An arginine at the end of a helix stands out in the binding site of PqqD, the pyrroloquinoline quinone biosynthesis peptide chaperone from Gammaproteobacteria. Beside it lie a hydrophobic patch and an exposed strand edge, the surface addressed by an 86-residue minibinder. All structures and binding effects described here were computed, not measured, and may be mistaken.

Target sequence: MNVELISSSAVPKFERGVRLKHDRVRERHVVLGPEMLIELNQTGTAIMSEIDGQSNLSEIVHRLAERFEVNPQDINQDVSEFCTTMVMRRVLHT

Starting binder: NLPPDERVRVFEDPRSADNDWVEVPGELFRRMREAAGEGAEEKIADFNLSRIDEVKAAGLSEVIYPAEEFGRMFLEWLAEYRAAHQ

A model of the two together, with the target as the first chain:
């Protein structure tokens, strides 16, 4: 069963009380919220670092593609699924 | 099966790029914060990260704790933390 992906024109934002923080001990970023902690790997860190509350999904994909020197079409689905999951789990909202 | 408000879930999620999660019921989180006092955010984060470490060390992709058990584990951890940082 497919999960409905958020629109490429949607603008993801951190939910209230949710923020990104650097864990110096593990040299990883974590997402902290009232109902979750997420230890982010390198991919998760890259995507979450682009969440500025003003960029839509298409713009986020484009910046990631430029940064990692890949074709946007090659990462669009994965970034869309990641952000959709974060919306479903109330980490982000649109 | 415990309902989400009565459990803590520690898991690796392939739909979030294989990141590691600790999902904590809001009521339990508030009680943990009250118990930890000053610097609660850092203390709770350190404890939650240690739970991820334990799950990984066990070679598991998910562990579910009853909320009461997780809370007791935190209080025990907190007491040890305070003894070590007196």
């Amino acid at each position: 069963m497919n999960v409905e992906l958020i629109s490429s024109s949607a603008v993801p934002k951190f939910e209230r009380g949710v923020r990104l923080k650097h864990d110096r001990v593990r040299e990883r970023h974590v997402v902290l919220g009232p109902e979750m902690l997420i230890e982010l790997n390198q991919t998760g860190t890259a995507i979450m670092s682009e969440i500025d509350g003003q960029s839509n999904l298409s713009e986020i994909v484009h910046r990631l593609a430029e940064r990692f020197e890949v074709n946007p079409q090659d990462i669009n689905q994965d970034v869309s699924e990641f952000c959709t999951t974060m919306v479903m789990r109330r980490v982000l909202h649109t | 099966n415990l309902p989400p408000d009565e459990r803590v879930r520690v898991f690796e999620d392939p739909r979030s790029a294989d990141n590691d999660w600790v999902e904590v019921p809001g009521e339990l989180f508030r009680r943990m914060r009250e118990a930890a006092g000053e610097g609660a955010e850092e203390k709770i984060a350190d404890f939650n990260l240690s739970r991820i470490d334990e799950v990984k060390a066990a070679g598991l992709s998910e562990v579910i704790y009853p909320a009461e058990e997780f809370g007791r584990m935190f209080l025990e951890w907190l007491a040890e933390y305070r003894a070590a940082h007196q």

In the starting model, binder D20, V22 and V24 formed backbone hydrogen bonds with target E39, L37 and E35. Binder F11, D13, W21 and E23 gathered around the arginine, target R89, while the binder's second helix lay across the target's sheet. Each mutant was made from and compared with the template, the best design up to that point.

The first mutant combined S16->N and N19->I in a binder loop. S16 had rested on target F82, while N19 touched target L40 and hydrogen-bonded to the backbone of N41. Predicted binding was much weaker. N16 only grazed target D78 and F82, and I19 lay against target F82, T85 and M86. The loop appeared to have shifted, but neither edit could be blamed alone.

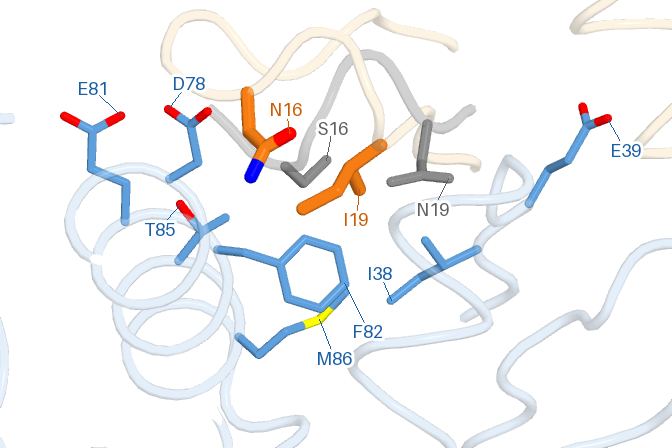
S16->N and N19->I near target F82, T85 and M86, with old side chains gray, new ones orange and target residues blue. The close-ups each come from a single predicted structure, whose polar contacts are dashed; the discussion ignores those that don't recur across predictions.

N48->I changed a residue of the binder's second helix that leaned on target L37. The mutant ranked about level with the template and was not kept. Isoleucine touched the same leucine, with some contacts gained and others lost elsewhere, suggesting that extra hydrophobicity here offered little.

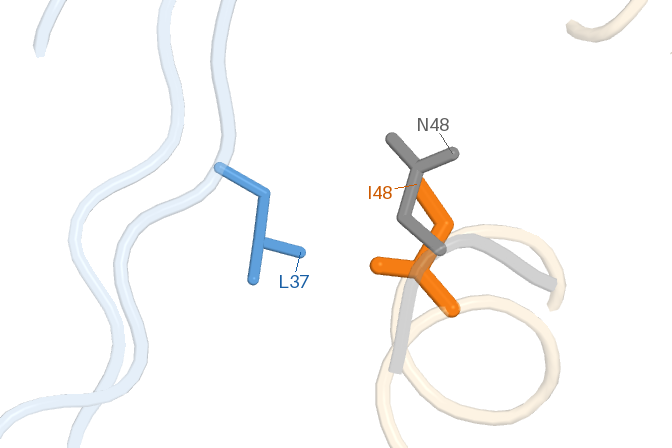
N48->I beside target L37.

In the same helix, E42->W replaced a glutamate that formed a salt bridge with target K21. This edit was expected to reduce affinity sharply. The binder could no longer be placed reliably on the target, plausibly because a bulky, neutral ring could not stand in for the charge pair.

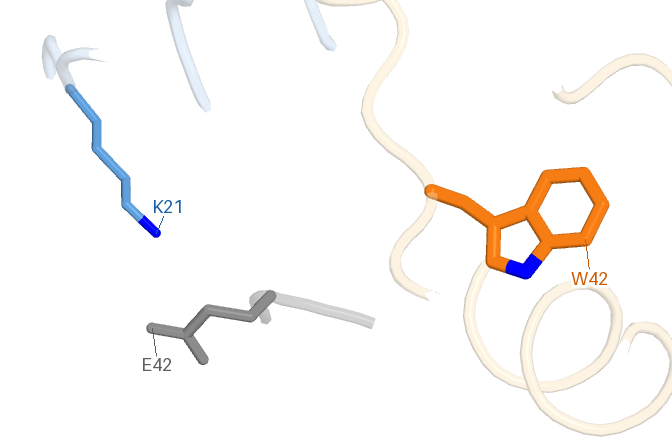
E42->W overlaid on the template's pose, near target K21.

G26->R and F29->A came together in the binder's first helix, where G26 had scarcely reached target E35 and F29 had sat against target P34. Predicted binding was improved, and both edits entered the template. Binder R26 lay along target E35, A29 lightly brushed target P34 and E35, and binder R33 gained a hydrogen bond to the P34 backbone. A positive charge near the glutamate may have helped, as may the room left by the ring, but the two were not separated.

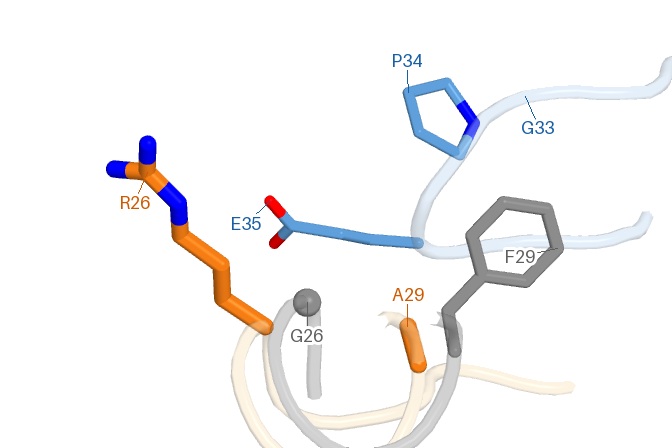
G26->R and F29->A beside target G33, P34 and E35.

The next mutant paired R33->I with D53->E. Binder R33 had supplied that hydrogen bond to target P34, and binder D53 had formed a salt bridge with target R26, close to the like charge of target E39. It ranked far lower and gave no dependable pose. An isoleucine side chain cannot donate a hydrogen bond, and a longer acid might have sat badly between the two target charges, so either edit could have been responsible.

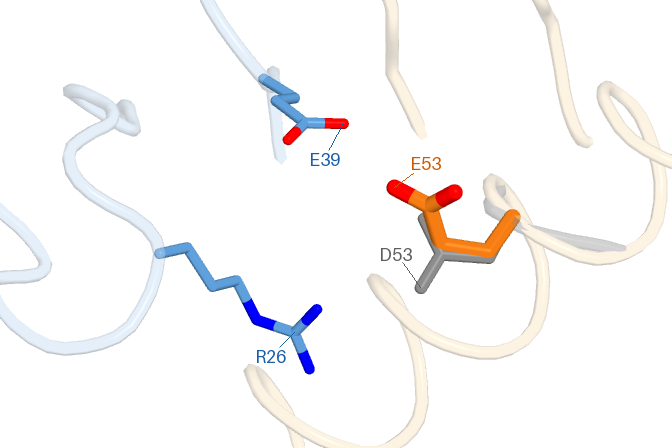
D53->E overlaid on the template's pose, near target R26 and E39.

N19->I was then made alone, replacing the asparagine that touched target L40 and bonded to the N41 backbone. This mutant was predicted to bind more tightly and became the template. I19 settled against target L40 and N41, and binder D18 gained a salt bridge and a backbone hydrogen bond with target R28. Binder D13 and R15 let go of target R89 and T85, respectively. The reseated loop probably explained the gain. Isoleucine had sat differently in the first mutant, which also carried S16->N and lacked the first-helix edits.

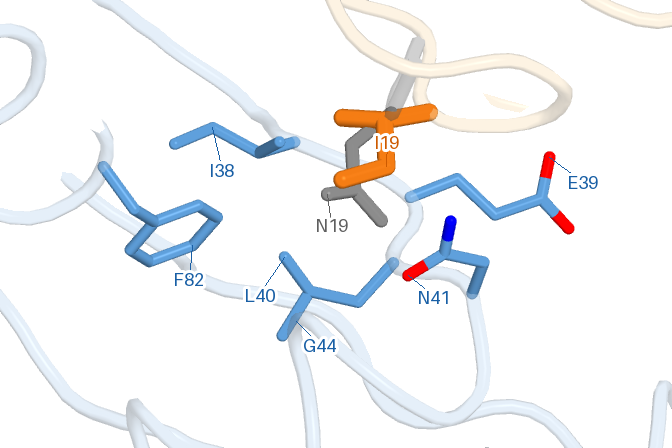
N19->I among target I38, L40, N41 and F82.

R15->K and A17->S altered the same loop, where R15 formed a salt bridge with target E81 and the A17 backbone bonded to target N41. Predicted binding was essentially unchanged, so the template stayed. K15 left E81 for a faint contact with target V3, and S17 kept the backbone bond. The E81 salt bridge therefore seemed dispensable.

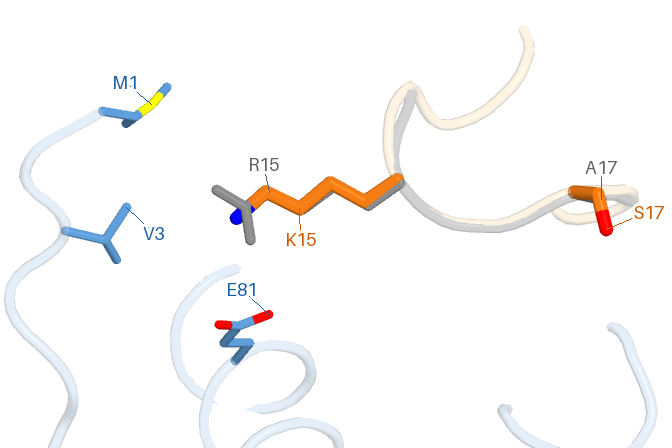
R15->K and A17->S with target M1, V3 and E81.

L49->F enlarged a second-helix leucine nestled among target R26, V30, L37 and E39. The mutant was predicted to bind far more weakly. Phenylalanine touched the same residues, so the contacts alone did not explain the loss, though a rigid ring may have fitted the hollow less well.

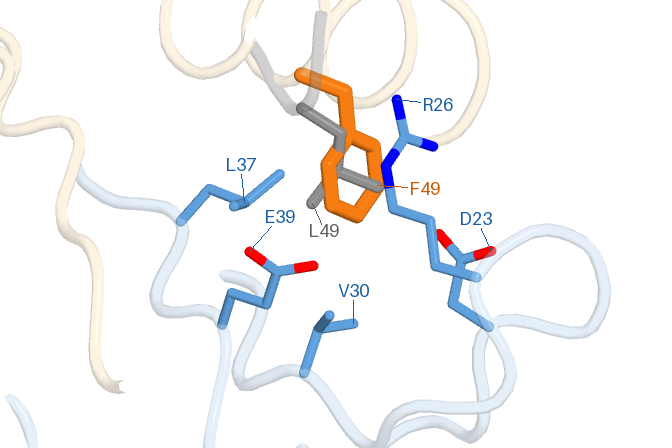
L49->F among target R26, V30, L37 and E39.

A29->H put a ring back at binder position 29, where alanine now rested on target E35. Predicted binding was greatly reduced. Histidine lay against target P34 and hydrogen-bonded to its backbone, but binder R33 lost its own bond there and binder D18 parted from target R28. Since the R33 bond was also absent with phenylalanine, a ring at this position may have crowded it out.

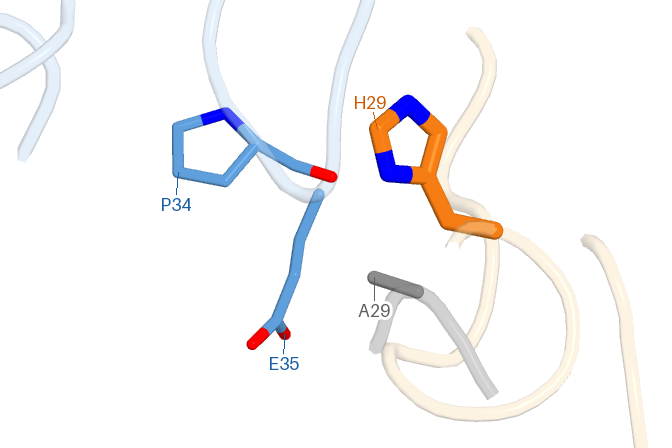
A29->H beside target P34 and E35.

R15->P was combined with E41->R. Binder R15 had paired with target E81, while binder E41 had paired with target R19 and touched L32. The mutant ranked far below the template, and its placement was uncertain. Arginine facing target R19 would be expected to repel it, although proline might also have distorted the loop.

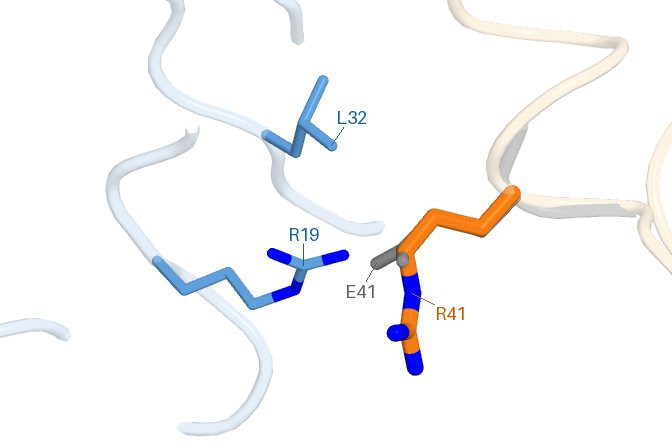
E41->R overlaid on the template's pose, near target R19 and L32.

I19->V and W21->F made two hydrophobic binder residues smaller. I19 had touched target L40 and N41, and W21, on the pairing strand, had touched target I38, M86, R89 and V91. Together the edits were expected to reduce affinity greatly. V19 moved to target I38, F21 fell short of V91, and binder D18 and D53 lost their salt bridges to target R28 and R26. Looser packing was a plausible cause, but this mutant could not apportion it.

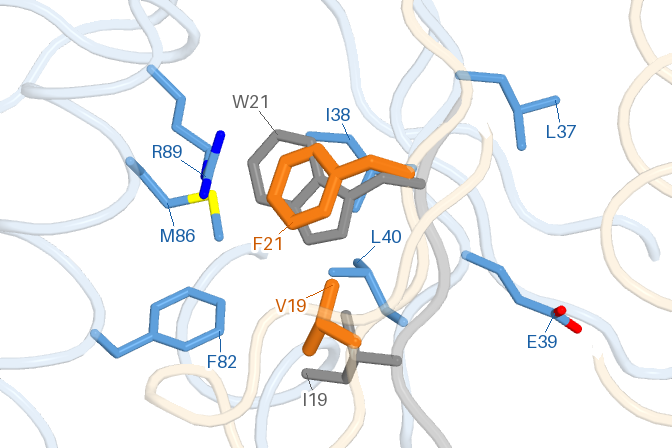
I19->V and W21->F near target I38, L40, M86 and R89.

Another pair was F11->P and S16->R. F11, in the binder's first strand, had lain against target R89, whereas S16 had no consistent partner in this template. Predicted binding was far weaker, with no trustworthy model of the complex. Proline lacks the backbone hydrogen used in strand pairing and may have disturbed the fold, though a cost from the new arginine could not be excluded.

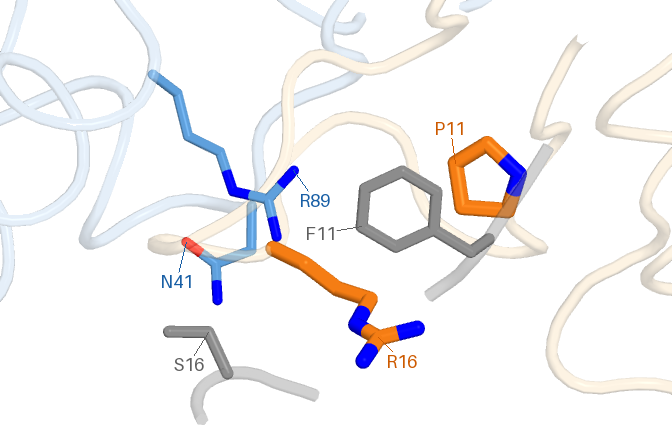
F11->P and S16->R overlaid on the template's pose, near target N41 and R89.

F11->E exchanged the ring lying on target R89 for an acid. The mutant ranked much lower. E11 did form a salt bridge with R89, but binder D18 lost target R28 and binder I19 lost target L40. The phenylalanine may have supported the neighbouring loop in a way that a charge pair could not.

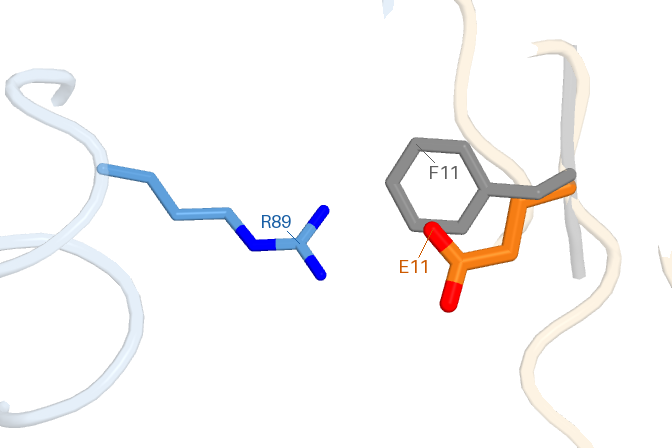
F11->E beside target R89.

W21->F was next made alone, at the tryptophan spanning target I38, M86, R89 and V91. Predicted binding was reduced, though less than when I19->V accompanied it. Phenylalanine kept the other partners but missed V91, which may or may not have caused the decline.

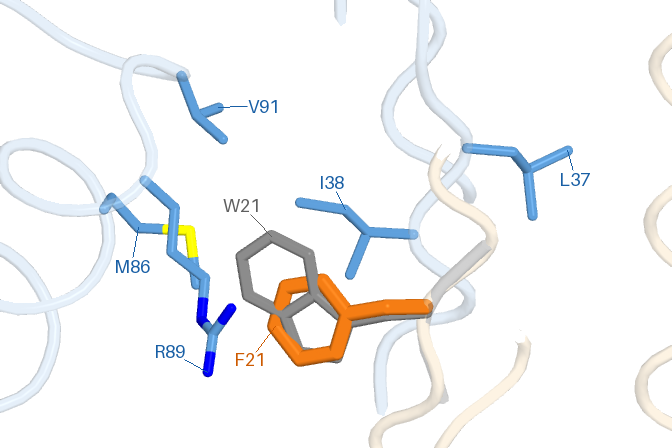
W21->F among target I38, M86, R89 and V91.

W21->V placed a small, branched side chain over that same patch. The mutant ranked about the same as the template, which was retained. Valine touched only target I38. Binder F11 and E23 also left target R89, while binder D13 regained its salt bridge there and binder R15 reached target M1. Size and contact with V91 thus could not explain the order at this position. Valine's preference for strands, or the rearrangement around R89, may have compensated.

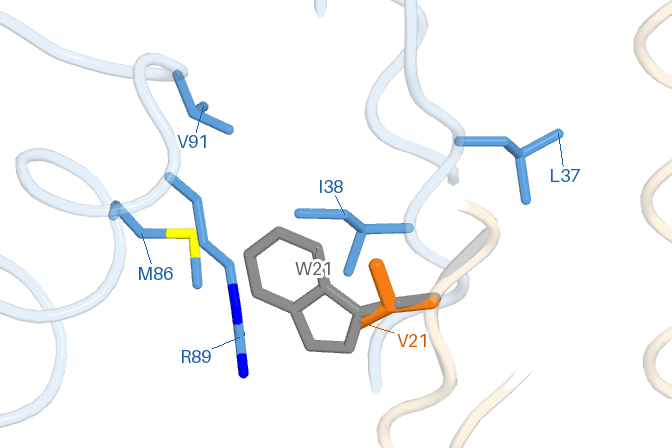
W21->V among target I38, M86, R89 and V91.

I52->M changed a second-helix residue that only skimmed target L37 and E39. The mutant was predicted to bind much more weakly. Methionine made fuller contact with E39, and binder D46 moved away from the like charge of target D23. Neither change accounted for the result, and isoleucine may have mattered for the binder's own packing.

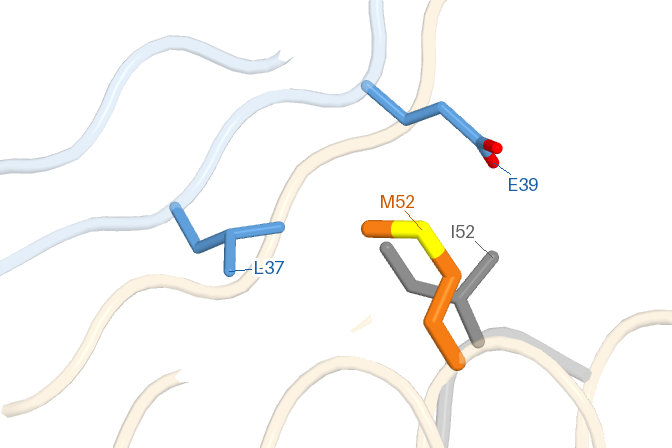
I52->M beside target L37 and E39.

I19->H brought a polar ring to the loop position that rested on target L40 and N41. Predicted binding was sharply reduced. Histidine turned toward target I38, F82 and M86, binder D18 traded target R28 for T43 and F82, and binder A29 left target E35. The loop had apparently slipped from its seat.

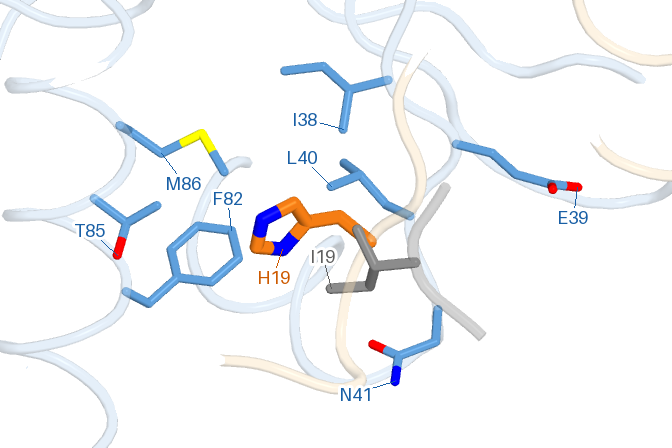
I19->H among target I38, L40, N41, F82 and M86.

I19->V, by itself, trimmed one carbon from the isoleucine touching target L40 and N41. It ranked far lower. Like histidine, valine lay on target I38, F82 and M86, while binder D18 left target R28 for N41 and T43, and binder A29 lost target E35. Hydrophobicity alone seemed insufficient, and isoleucine's length and shape probably helped hold the loop in place.

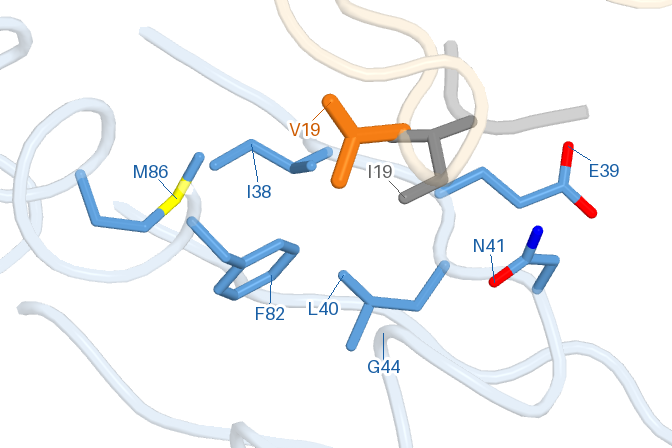
I19->V among target I38, L40, N41, F82 and M86.

The best design overall carried N19->I, G26->R and F29->A. It ranked far higher than the start, and its interface was modelled with confidence.

Final binder: NLPPDERVRVFEDPRSADIDWVEVPRELARRMREAAGEGAEEKIADFNLSRIDEVKAAGLSEVIYPAEEFGRMFLEWLAEYRAAHQ

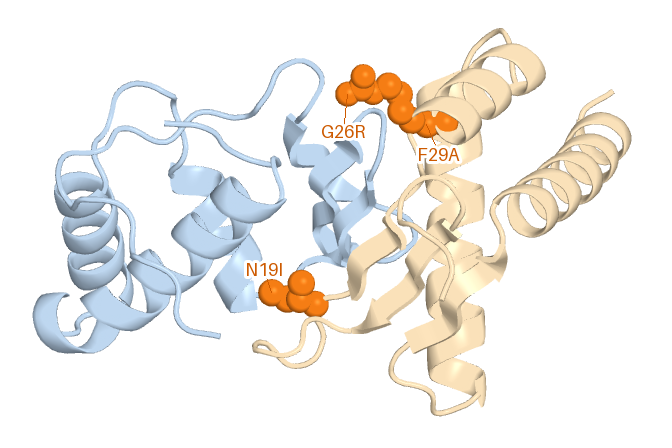
The final complex, with the target pale blue, the binder pale orange and the side chains changed by N19->I, G26->R and F29->A as orange spheres.

The predictions favored a binder whose backbone at positions 20, 22 and 24 paired with the target edge from E35 to E39. In the preceding loop they preferred isoleucine at 19, seated on target L40 and N41, with binder D18 reaching target R28. Around target R89, they favored phenylalanine at binder position 11 and tryptophan or valine over phenylalanine at 21. Near target P34 and E35, the preferred combination was arginine at binder 26 with a small residue at 29, leaving binder R33 able to reach the target backbone.

Along the second helix, the best-ranked design kept L49 and I52, with the acids E41, E42 and D53 toward the target's basic R19, K21 and R26, although only E42 among those acids was tested alone. Binder positions 15, 17 and 48 tolerated some change without predicted gain. The predictions argued against histidine or valine at 19, histidine at 29, an acid at 11, aromatic rings at 42 or 49, and methionine at 52. On the less certain evidence of paired edits, they also discouraged proline at 11 or 15 and a reversed charge at 41.